Designing a minibinder against a PadR family regulator from Acidianus

The binder covered a largely hydrophobic surface on a PadR family transcriptional regulator from Acidianus. On this surface, nonpolar side chains from the target's helices lay between an arginine and a loop rich in tryptophan and methionine.

Target sequence: MFSYSPKGRLKMIVLWLLSESPKKGIEIIDDISKMTWGMWRPSPSSIYPILASLEEEKMIEKTPDGKYKLTDKGIEEISDYLPPRYKGTIDTAVEELESLVDFFEDIGKESLIPYKDRISTSINRLQKLIE

Starting binder, 94 residues: PSPRIRRQIRQLERLLRQLQAVLALRQARANLRAHGGGTAGAEAELRRQLPAGLAARIIRDVARMTDAEVKMHILAVQSAIDDVRRQIRERRAQ

In silico complex, binder last:
């Protein structure tokens, strides 16, 4: 609802990028530039203080290979910008997918008929990702 | 501020306005599903205001985005505008 401050906006962008995968600081800068279609590239002096602040707040942490990744607190902070049914790690996303399949099995295929095309499309998209 | 910087800020502001329009139209379309809304007006404006190759790429990329992705790109463009404006203020103070 409210616009974030300039620092707050950058923090949310960084958290959102890290929800995709762990990244090095320079990769975060490159990804932000891509989000503006190359029309802007933030300076390291703008980004590294943001990373330090997020680390101090326990929203991100460094990995042994020098990347940053979200903590559970960081995931919770960006949850409004993630898909409505997903806030977690890859492991928890897989568990939630399995739970959705259980739910569909419980309600039965008659209830699913109106959604056949939408479900089929999603299945095909997932199959392509894991091929 | 230099002509290059003035062009950069104008282009970023136009991009921001059109991304916001696309997002608003998508949200309105969800509410009016049977009518088949589109983003043609915002796309036409992008093609008028930005270099043609850039406009085409933005339109193609945005077509593949979720509403959440569009929102995050809006935040990035807002951050760009804030940064360029801050640079302008700092140059005036010198």
């Amino acid at each position: 609802m409210f616009s974030y401050s300039p620092k707050g906006r950058l923090k949310m962008i960084v958290l959102w990028l890290l929800s995709e995968s762990p990244k090095k600081g320079i990769e975060i800068i490159d990804d932000i530039s891509k989000m503006t279609w190359g029309m802007w590239r933030p300076s390291p002096s703008s980004i590294y203080p943001i990373l330090a602040s997020l680390e101090e707040e326990k929203m991100i942490e460094k990995t042994p290979d020098g990347k940053y990744k979200l903590t559970d607190k960081g995931i919770e902070e960006i949850s409004d910008y993630l898909p409505p049914r997903y806030k977690g790690t890859i492991d928890t996303a897989v568990e939630e997918l399995e739970s959705l399949v259980d739910f569909f099995e419980d309600i039965g295929k008659e209830s699913l008929i109106p959604y056949k095309d939408r479900i089929s499309t999603s299945i095909n998209r997932l199959q392509k990702l894991i091929e | 501020p230099s002509p290059r910087i003035r062009r950069q800020i104008r282009q970023l502001e136009r991009l921001l306005r059109q991304l916001q329009a696309v997002l608003a139209l998508r949200q309105a379309r969800a509410n009016l599903r049977a009518h088949g809304g589109g983003t043609a007006g915002a796309e036409a404006e992008l093609r008028r205001q930005l270099p043609a190759g850039l406009a085409a790429r933005i339109i193609r990329d945005v077509a593949r985005m979720t509403d959440a992705e569009v929102k995050m790109h809006i935040l990035a463009v807002q951050s760009a505008i804030d940064d360029v404006r801050r640079q302008i203020r700092e140059r005036r103070a010198q």

Helix 4 of the starting binder ran across target Arg9, Leu10, Met12, Ile13, Trp16, Met35, Trp40 and Tyr81, while helices 1 and 3 gathered around target Trp37 and Met39. Every structure and outcome here was computed by prediction, and none was confirmed by experiment. Each design added binder mutations to the best sequence so far, called the working design, and was compared with it.

Design 1. His73Ala/Ala76Val was predicted to bind worse. Binder His73 had rested against target Met35 and Trp37, whereas alanine only grazed Met35. Val76 kept the contact with target Met35 and added Ile13 and Trp40. The loss of cover on Trp37 may have outweighed this gain, but the mutations were not separated, and both were dropped.

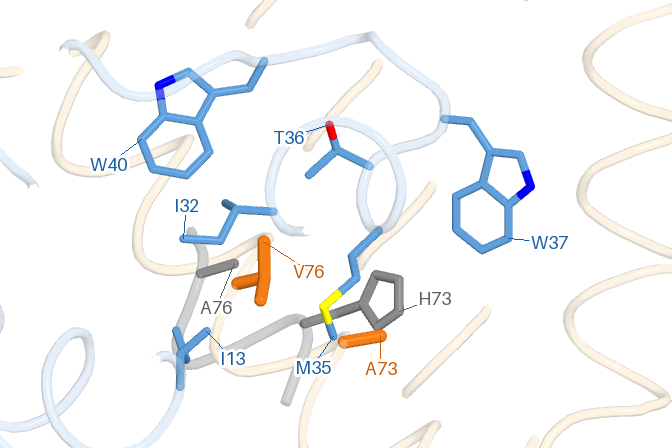
Ala76Val and His73Ala near target Ile13, Met35, Trp37 and Trp40, with old side chains gray, new ones orange and target residues blue. Throughout, dashed lines are the polar contacts of just the one model drawn; only those that persist from model to model count as bonds in the text.

Design 2. Leu15Met/His73Phe/Arg86Gln left predicted affinity about the same and was not kept. Phe73 lay against target Met35 and Trp37 as histidine had, suggesting that a nonpolar ring could serve there. Binder Met15 reached target Met39 as well as Trp37, and Gln86 gave up only a marginal contact with target Ser46.

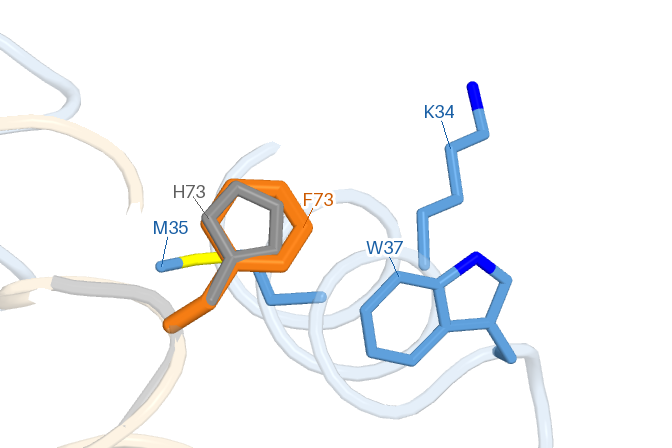
His73Phe beside target Lys34, Met35 and Trp37.

Design 3. Leu75Tyr/Ala80Val/Asp82Glu was expected to reduce affinity sharply. Tyr75 added hydrogen bonds to the backbone of target Phe2 and Ser3, Val80 stayed on target Trp40, and Glu82 preserved the salt bridge to target Arg9. However, binder Ala68, Glu69 and Lys71 lost their hold on target Tyr81 and Trp16. The larger side chains may have pried up the start of helix 4, and none was retained.

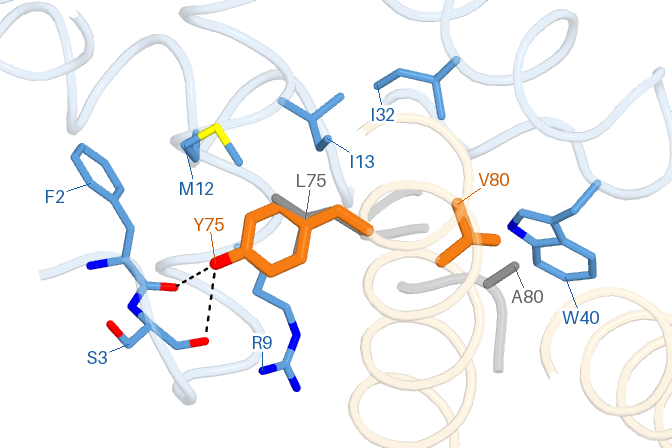
Leu75Tyr and Ala80Val with target Phe2, Ser3, Arg9, Ile13 and Trp40.

Design 4. Leu15Thr/Asp82Met performed about as well as the working design in silico and was set aside. Thr15 touched target Trp37 and Met39. Met82 could not form the salt bridge to target Arg9, but binder Gln78 gained a hydrogen bond to that arginine. The charge pair therefore seemed dispensable, at least with another polar partner available.

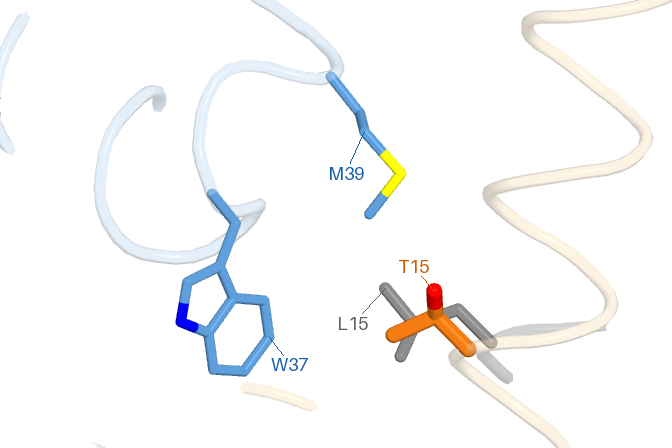
Leu15Thr next to target Trp37 and Met39.

Design 5. Leu15Ile/Leu75Ile/Ser79Arg was predicted to impair binding severely and was discarded. Ile15 stayed on target Trp37, and Ile75 added target Met12 to leucine's contacts. Serine had sat against target Leu10 and Trp40; Arg79 also reached Arg9 and hydrogen-bonded to the Pro6 backbone. Placing a long, positive side chain beside the target's own arginine plausibly cost more than these contacts returned.

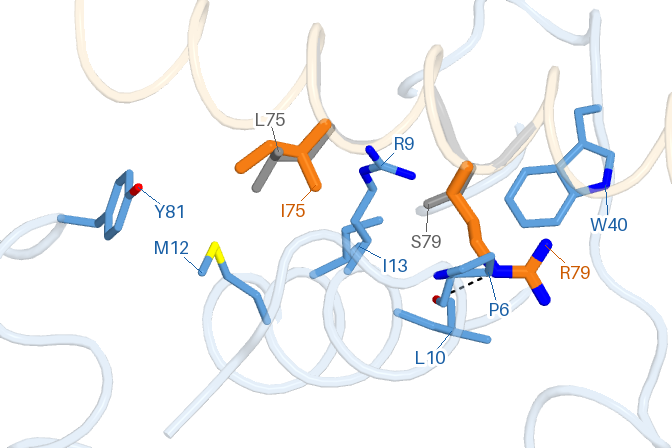
Ser79Arg and Leu75Ile among target Pro6, Arg9, Leu10, Ile13 and Trp40.

Design 6. Asp61Tyr/His73Met was expected to make little difference and was not adopted. Tyr61 lost aspartate's hydrogen bond to target Trp37 but still lay against it, while Met73 kept Trp37 and let go of target Met35. New contacts from helix 1, with target Met39 and Asp106, may have offset the losses.

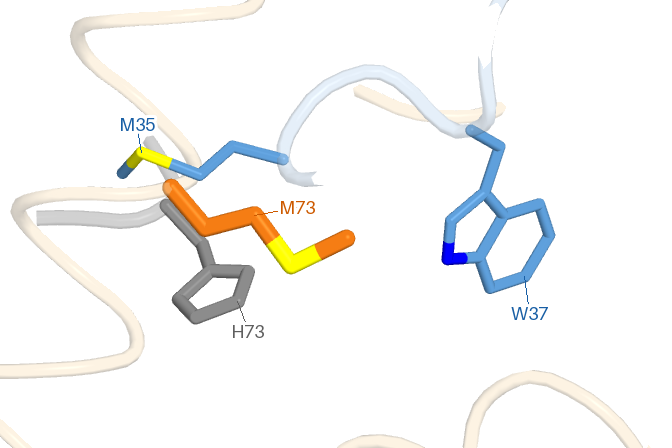
His73Met near target Met35 and Trp37.

Design 7. Lys71Pro/Ala80Glu underperformed badly in silico and was dropped. Pro71 lost lysine's contact with target Tyr81, and proline can strain a helix. Glu80 hydrogen-bonded to the backbone of target Trp40 but brought a charge against a nonpolar ring. The binder also shifted, so that helix 1 met target Trp37 and Met39 through Leu19 and Val22 instead of Gln8, Leu12 and Leu15.

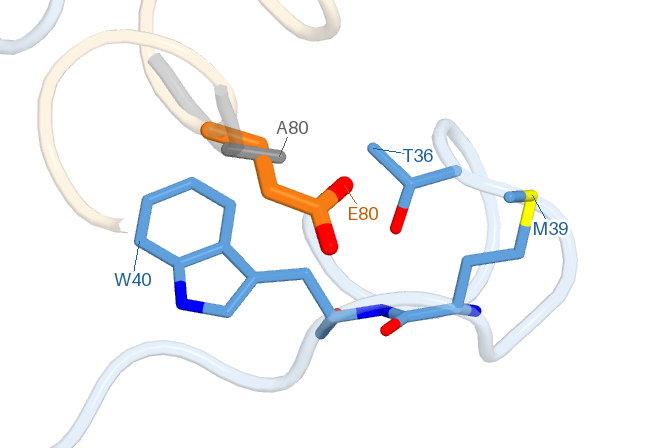
Ala80Glu beside target Thr36, Met39 and Trp40.

Design 8. Leu19Ile/Glu69Asp/Ala80Leu was expected to hurt, and the starting sequence remained the working design. Ile19 left target Trp37, and the shorter Asp69 scarcely reached target Trp16. Leu80 extended from target Trp40 onto Met39, while binder Gln8 and Leu12 lost Met39. The leucine may have been competing with helix 1 for that space.

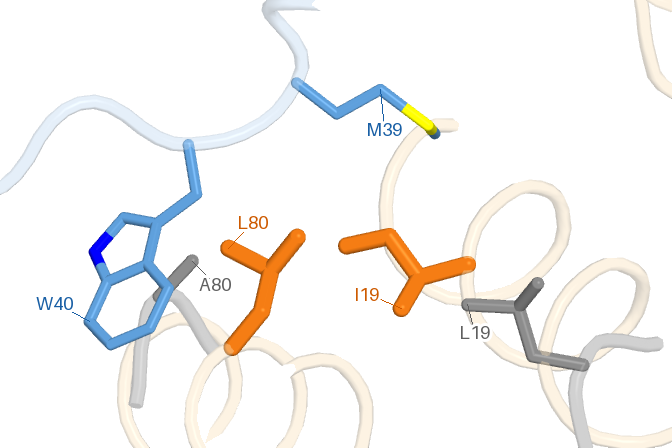
Ala80Leu and Leu19Ile with target Met39 and Trp40.

Design 9. Ile58Met/Ala76Phe was predicted to bind far worse and was discarded. Met58 remained on target Trp37. Where alanine had touched only target Met35, Phe76 pushed in among Ile13, Trp16, Leu17, Ile32, Met35 and Thr36. The chemistry suited this hydrophobic hollow, but the ring was probably too large, and binder Glu69 came away from target Trp16.

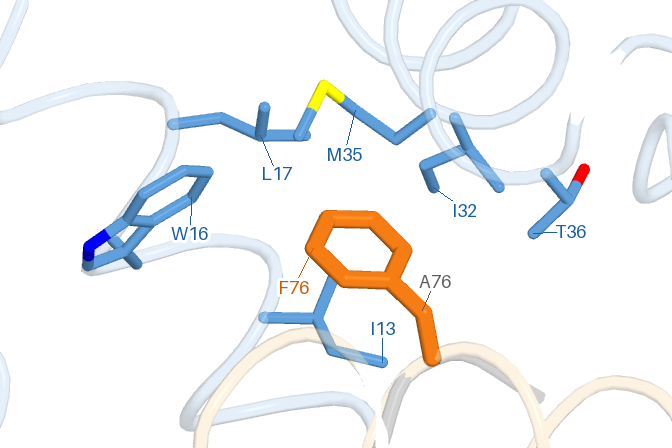
Ala76Phe surrounded by target Ile13, Trp16, Leu17, Ile32, Met35 and Thr36.

Design 10. Leu54Phe/Ala68Ser was predicted to improve binding and became the working design. Phe54, in helix 3, took over leucine's contact with target Met39, and aromatic rings often pair well with methionine sulfur. Ser68 only brushed target Tyr81, which alanine had rested on. Binder Leu15 gained target Met39, and binder Arg29 formed a salt bridge to target Asp106, although both contacts had appeared in design 6 without net benefit. The phenylalanine was a plausible contributor but was never tested alone.

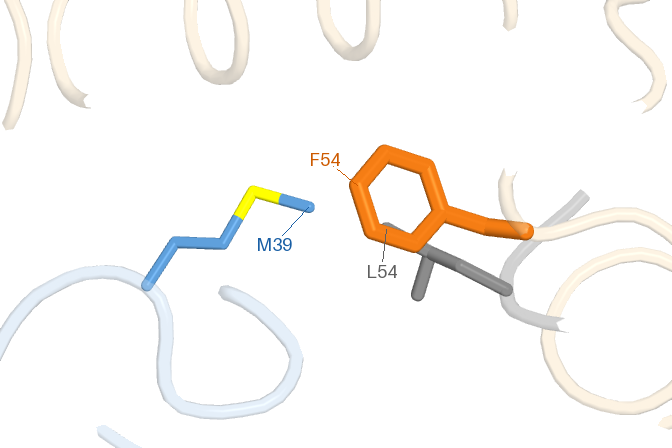
Leu54Phe against target Met39.

Design 11. Met65Ile/Ser79Trp/Asp82His was expected to reduce affinity and was not kept. Ile65, in a binder loop, lost target Trp37, and His82 traded the salt bridge to target Arg9 for contact with Pro6. Trp79 spread beyond target Leu10 and Trp40 to Pro6, Pro42 and Ser46. Its bulk may have disturbed binder Asp83, which lost its hydrogen bond to Trp40.

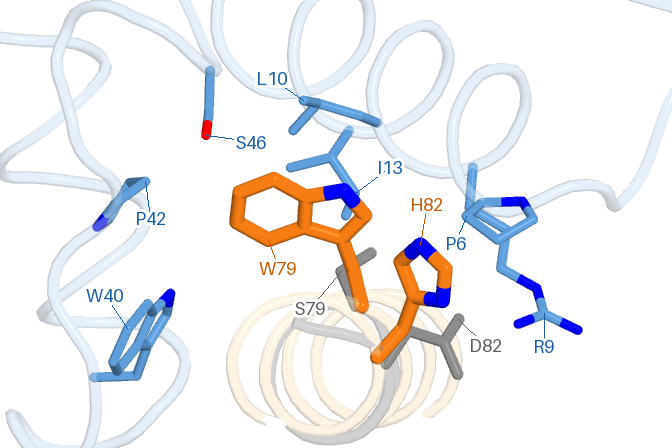
Ser79Trp and Asp82His near target Pro6, Arg9, Leu10, Trp40, Pro42 and Ser46.

Design 12. Arg29Ala/Ile58Val/Leu75Trp underperformed in silico and was set aside. Ala29 removed the salt bridges to target Glu105 and Asp106, while Val58 stayed on target Trp37. Trp75 reached beyond target Arg9 and Ile13 to residues including Tyr4 and Tyr81, and the binder moved on the surface. Either the lost charge pairs or crowding by the large ring could have been responsible.

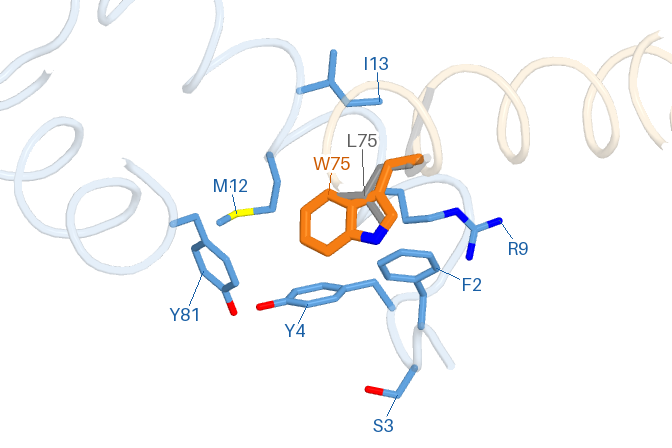
Leu75Trp among target Tyr4, Arg9, Met12, Ile13 and Tyr81.

Design 13. Arg26Leu/Lys71Phe/Ala76Val was expected to enhance affinity and became the working design. Leu26 gave up only faint contacts around target Asp102. Lys71 had by then no stable partner, whereas Phe71 lay against target Pro83, a favorable pairing of rings. Val76 added target Ile13 to Met35, apparently filling the hollow without crowding it. The binder shifted, bringing its Leu19 and Val22 onto target Met39. A similar shift had accompanied design 7, and Val76 had featured in design 1, so neither guaranteed a gain by itself.

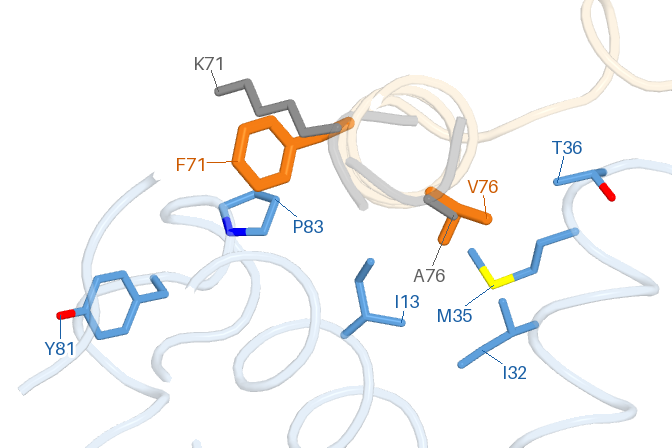
Ala76Val and Lys71Phe with target Ile13, Met35, Tyr81 and Pro83.

Design 14. Leu15Tyr/Leu19Ile/Met72Thr was predicted to impair binding and was dropped. Tyr15 added a hydrogen bond to the backbone of target Met39, but Ile19 hardly reached that residue. Binder Met72 had lain across target Ile13 and Trp16; the short, polar threonine lost Ile13 and only skimmed Trp16. Uncovering this hydrophobic patch was a likely cost.

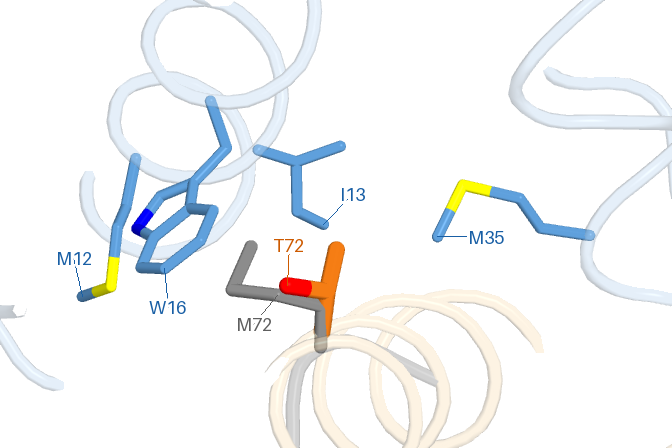
Met72Thr near target Met12, Ile13, Trp16 and Met35.

Design 15. Thr66Val/Val76Glu was expected to hurt substantially and was discarded. Binder position 66, in a loop, made only glancing contact before and after. Glu76 kept target Ile13 and Met35 and reached Ile32 and Thr36, but formed no salt bridge. Stripping water from a carboxylate in such a nonpolar hollow was the most likely penalty.

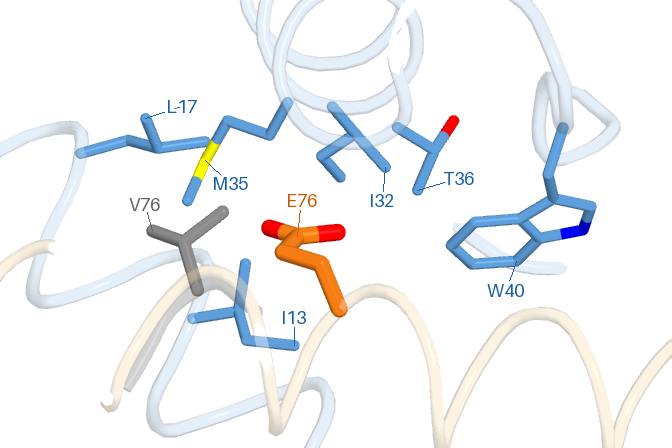
Val76Glu among target Ile13, Leu17, Ile32, Met35 and Thr36.

Design 16. His73Tyr/Ala80Tyr was predicted to bind worse and was not adopted. Tyr73 preserved the contacts with target Met35 and Trp37. Tyr80 extended from target Trp40 to Met39 and hydrogen-bonded to its backbone, while binder Leu15 and Val22 lost Met39. As in design 8, a larger residue at position 80 seemed to displace helix 1.

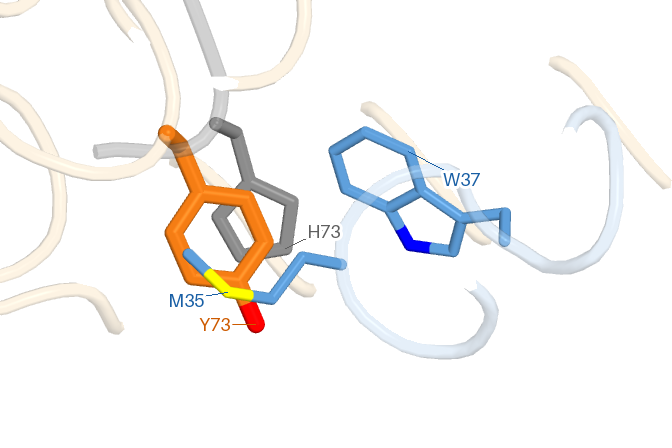
His73Tyr beside target Met35 and Trp37.

Design 17. Ile58Tyr/Met72Ser/Val76Ala underperformed in silico and was set aside. Ser72 retained only target Trp16 and Ala76 only target Met35, so both withdrew from target Ile13. Tyr58 stayed on target Trp37, but neighboring binder Phe54 lost both Trp37 and Met39. Looser packing in either region could have explained the result.

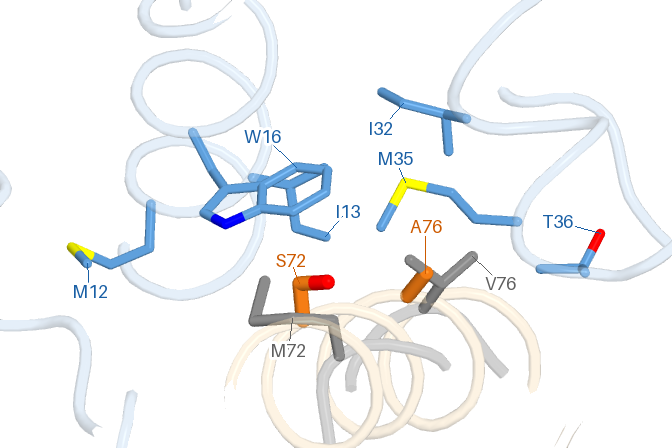
Val76Ala and Met72Ser near target Ile13, Trp16 and Met35.

Design 18. Ile58Trp/Val76Pro/Ala80Leu was expected to reduce affinity greatly and was discarded. The original residues had contacted target Trp37, Ile13, Met35 and Trp40, but the mutant could not be placed reliably, so its contacts offered no explanation. Proline in the middle of helix 4 may have disrupted the main binding helix.

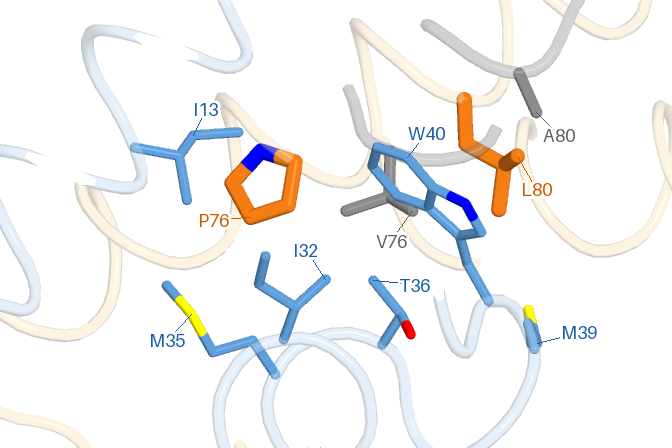
Val76Pro and Ala80Leu with target Ile13, Met35, Met39 and Trp40.

Design 19. Thr66Met/His73Val/Gln78Tyr left predicted binding essentially unchanged and was not kept. Met66 had no lasting target contact. Val73 held target Trp37 while losing Met35, and Tyr78 rested against target Arg9, which glutamine had only grazed. These small gains and losses may have cancelled.

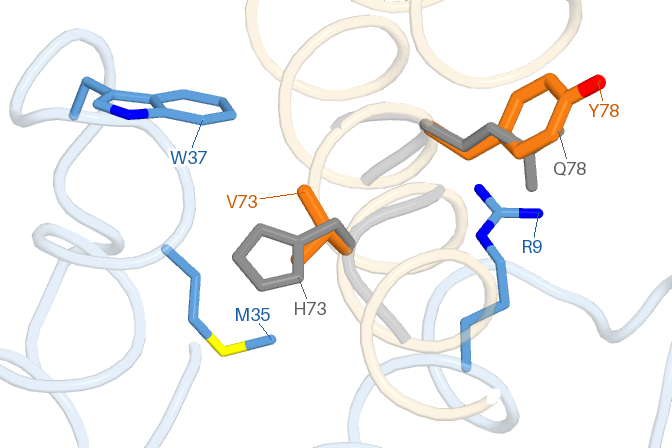
His73Val and Gln78Tyr with target Arg9, Met35 and Trp37.

The best overall was design 13, which carried Arg26Leu/Leu54Phe/Ala68Ser/Lys71Phe/Ala76Val. It was predicted to bind far better than the starting sequence, with a confidently modelled interface.

Final binder: PSPRIRRQIRQLERLLRQLQAVLALLQARANLRAHGGGTAGAEAELRRQLPAGFAARIIRDVARMTDSEVFMHILVVQSAIDDVRRQIRERRAQ

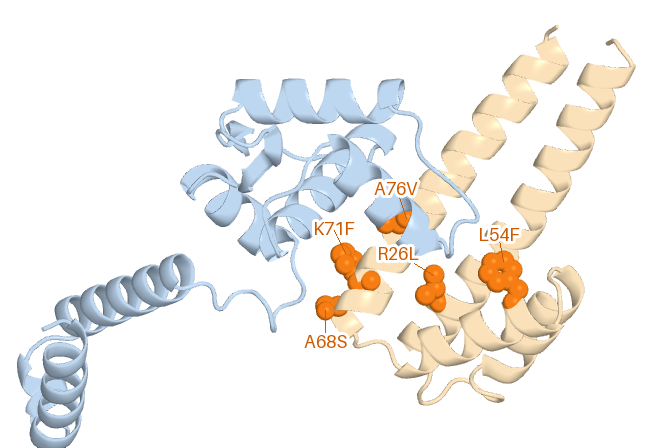
The final complex, with the target pale blue, the binder pale orange and side chains that differ from the start as orange spheres.

For this target, the predictions favored close nonpolar packing along helix 4, although mutations always came in groups and individual roles remained inferences. Binder Met72, Leu75 and Val76 covered target Ile13 and its neighbors, and Phe71 met target Pro83. Position 72 appeared to need a long hydrophobic side chain and position 76 a modest, uncharged one. Positions 79 and 80, against target Trp40, did best when small, beside an Asp83 that hydrogen-bonded to that tryptophan.

The target's loop was best matched by a mostly hydrophobic cradle, with binder Leu15, Leu19, Val22 and Phe54 on Met39, and Val22, Phe54, Ile58, Asp61, Val62, Met65 and His73 around Trp37. Position 73 tolerated phenylalanine, methionine or valine, and the polar bonds made by binder Asp61 and Asp82 seemed replaceable. The predictions argued against proline in helix 4, buried charge or a large ring at 76, enlarging 75, 79 or 80, and shortening 72. Side chains that fitted the available space were favored over those that merely touched more of the target.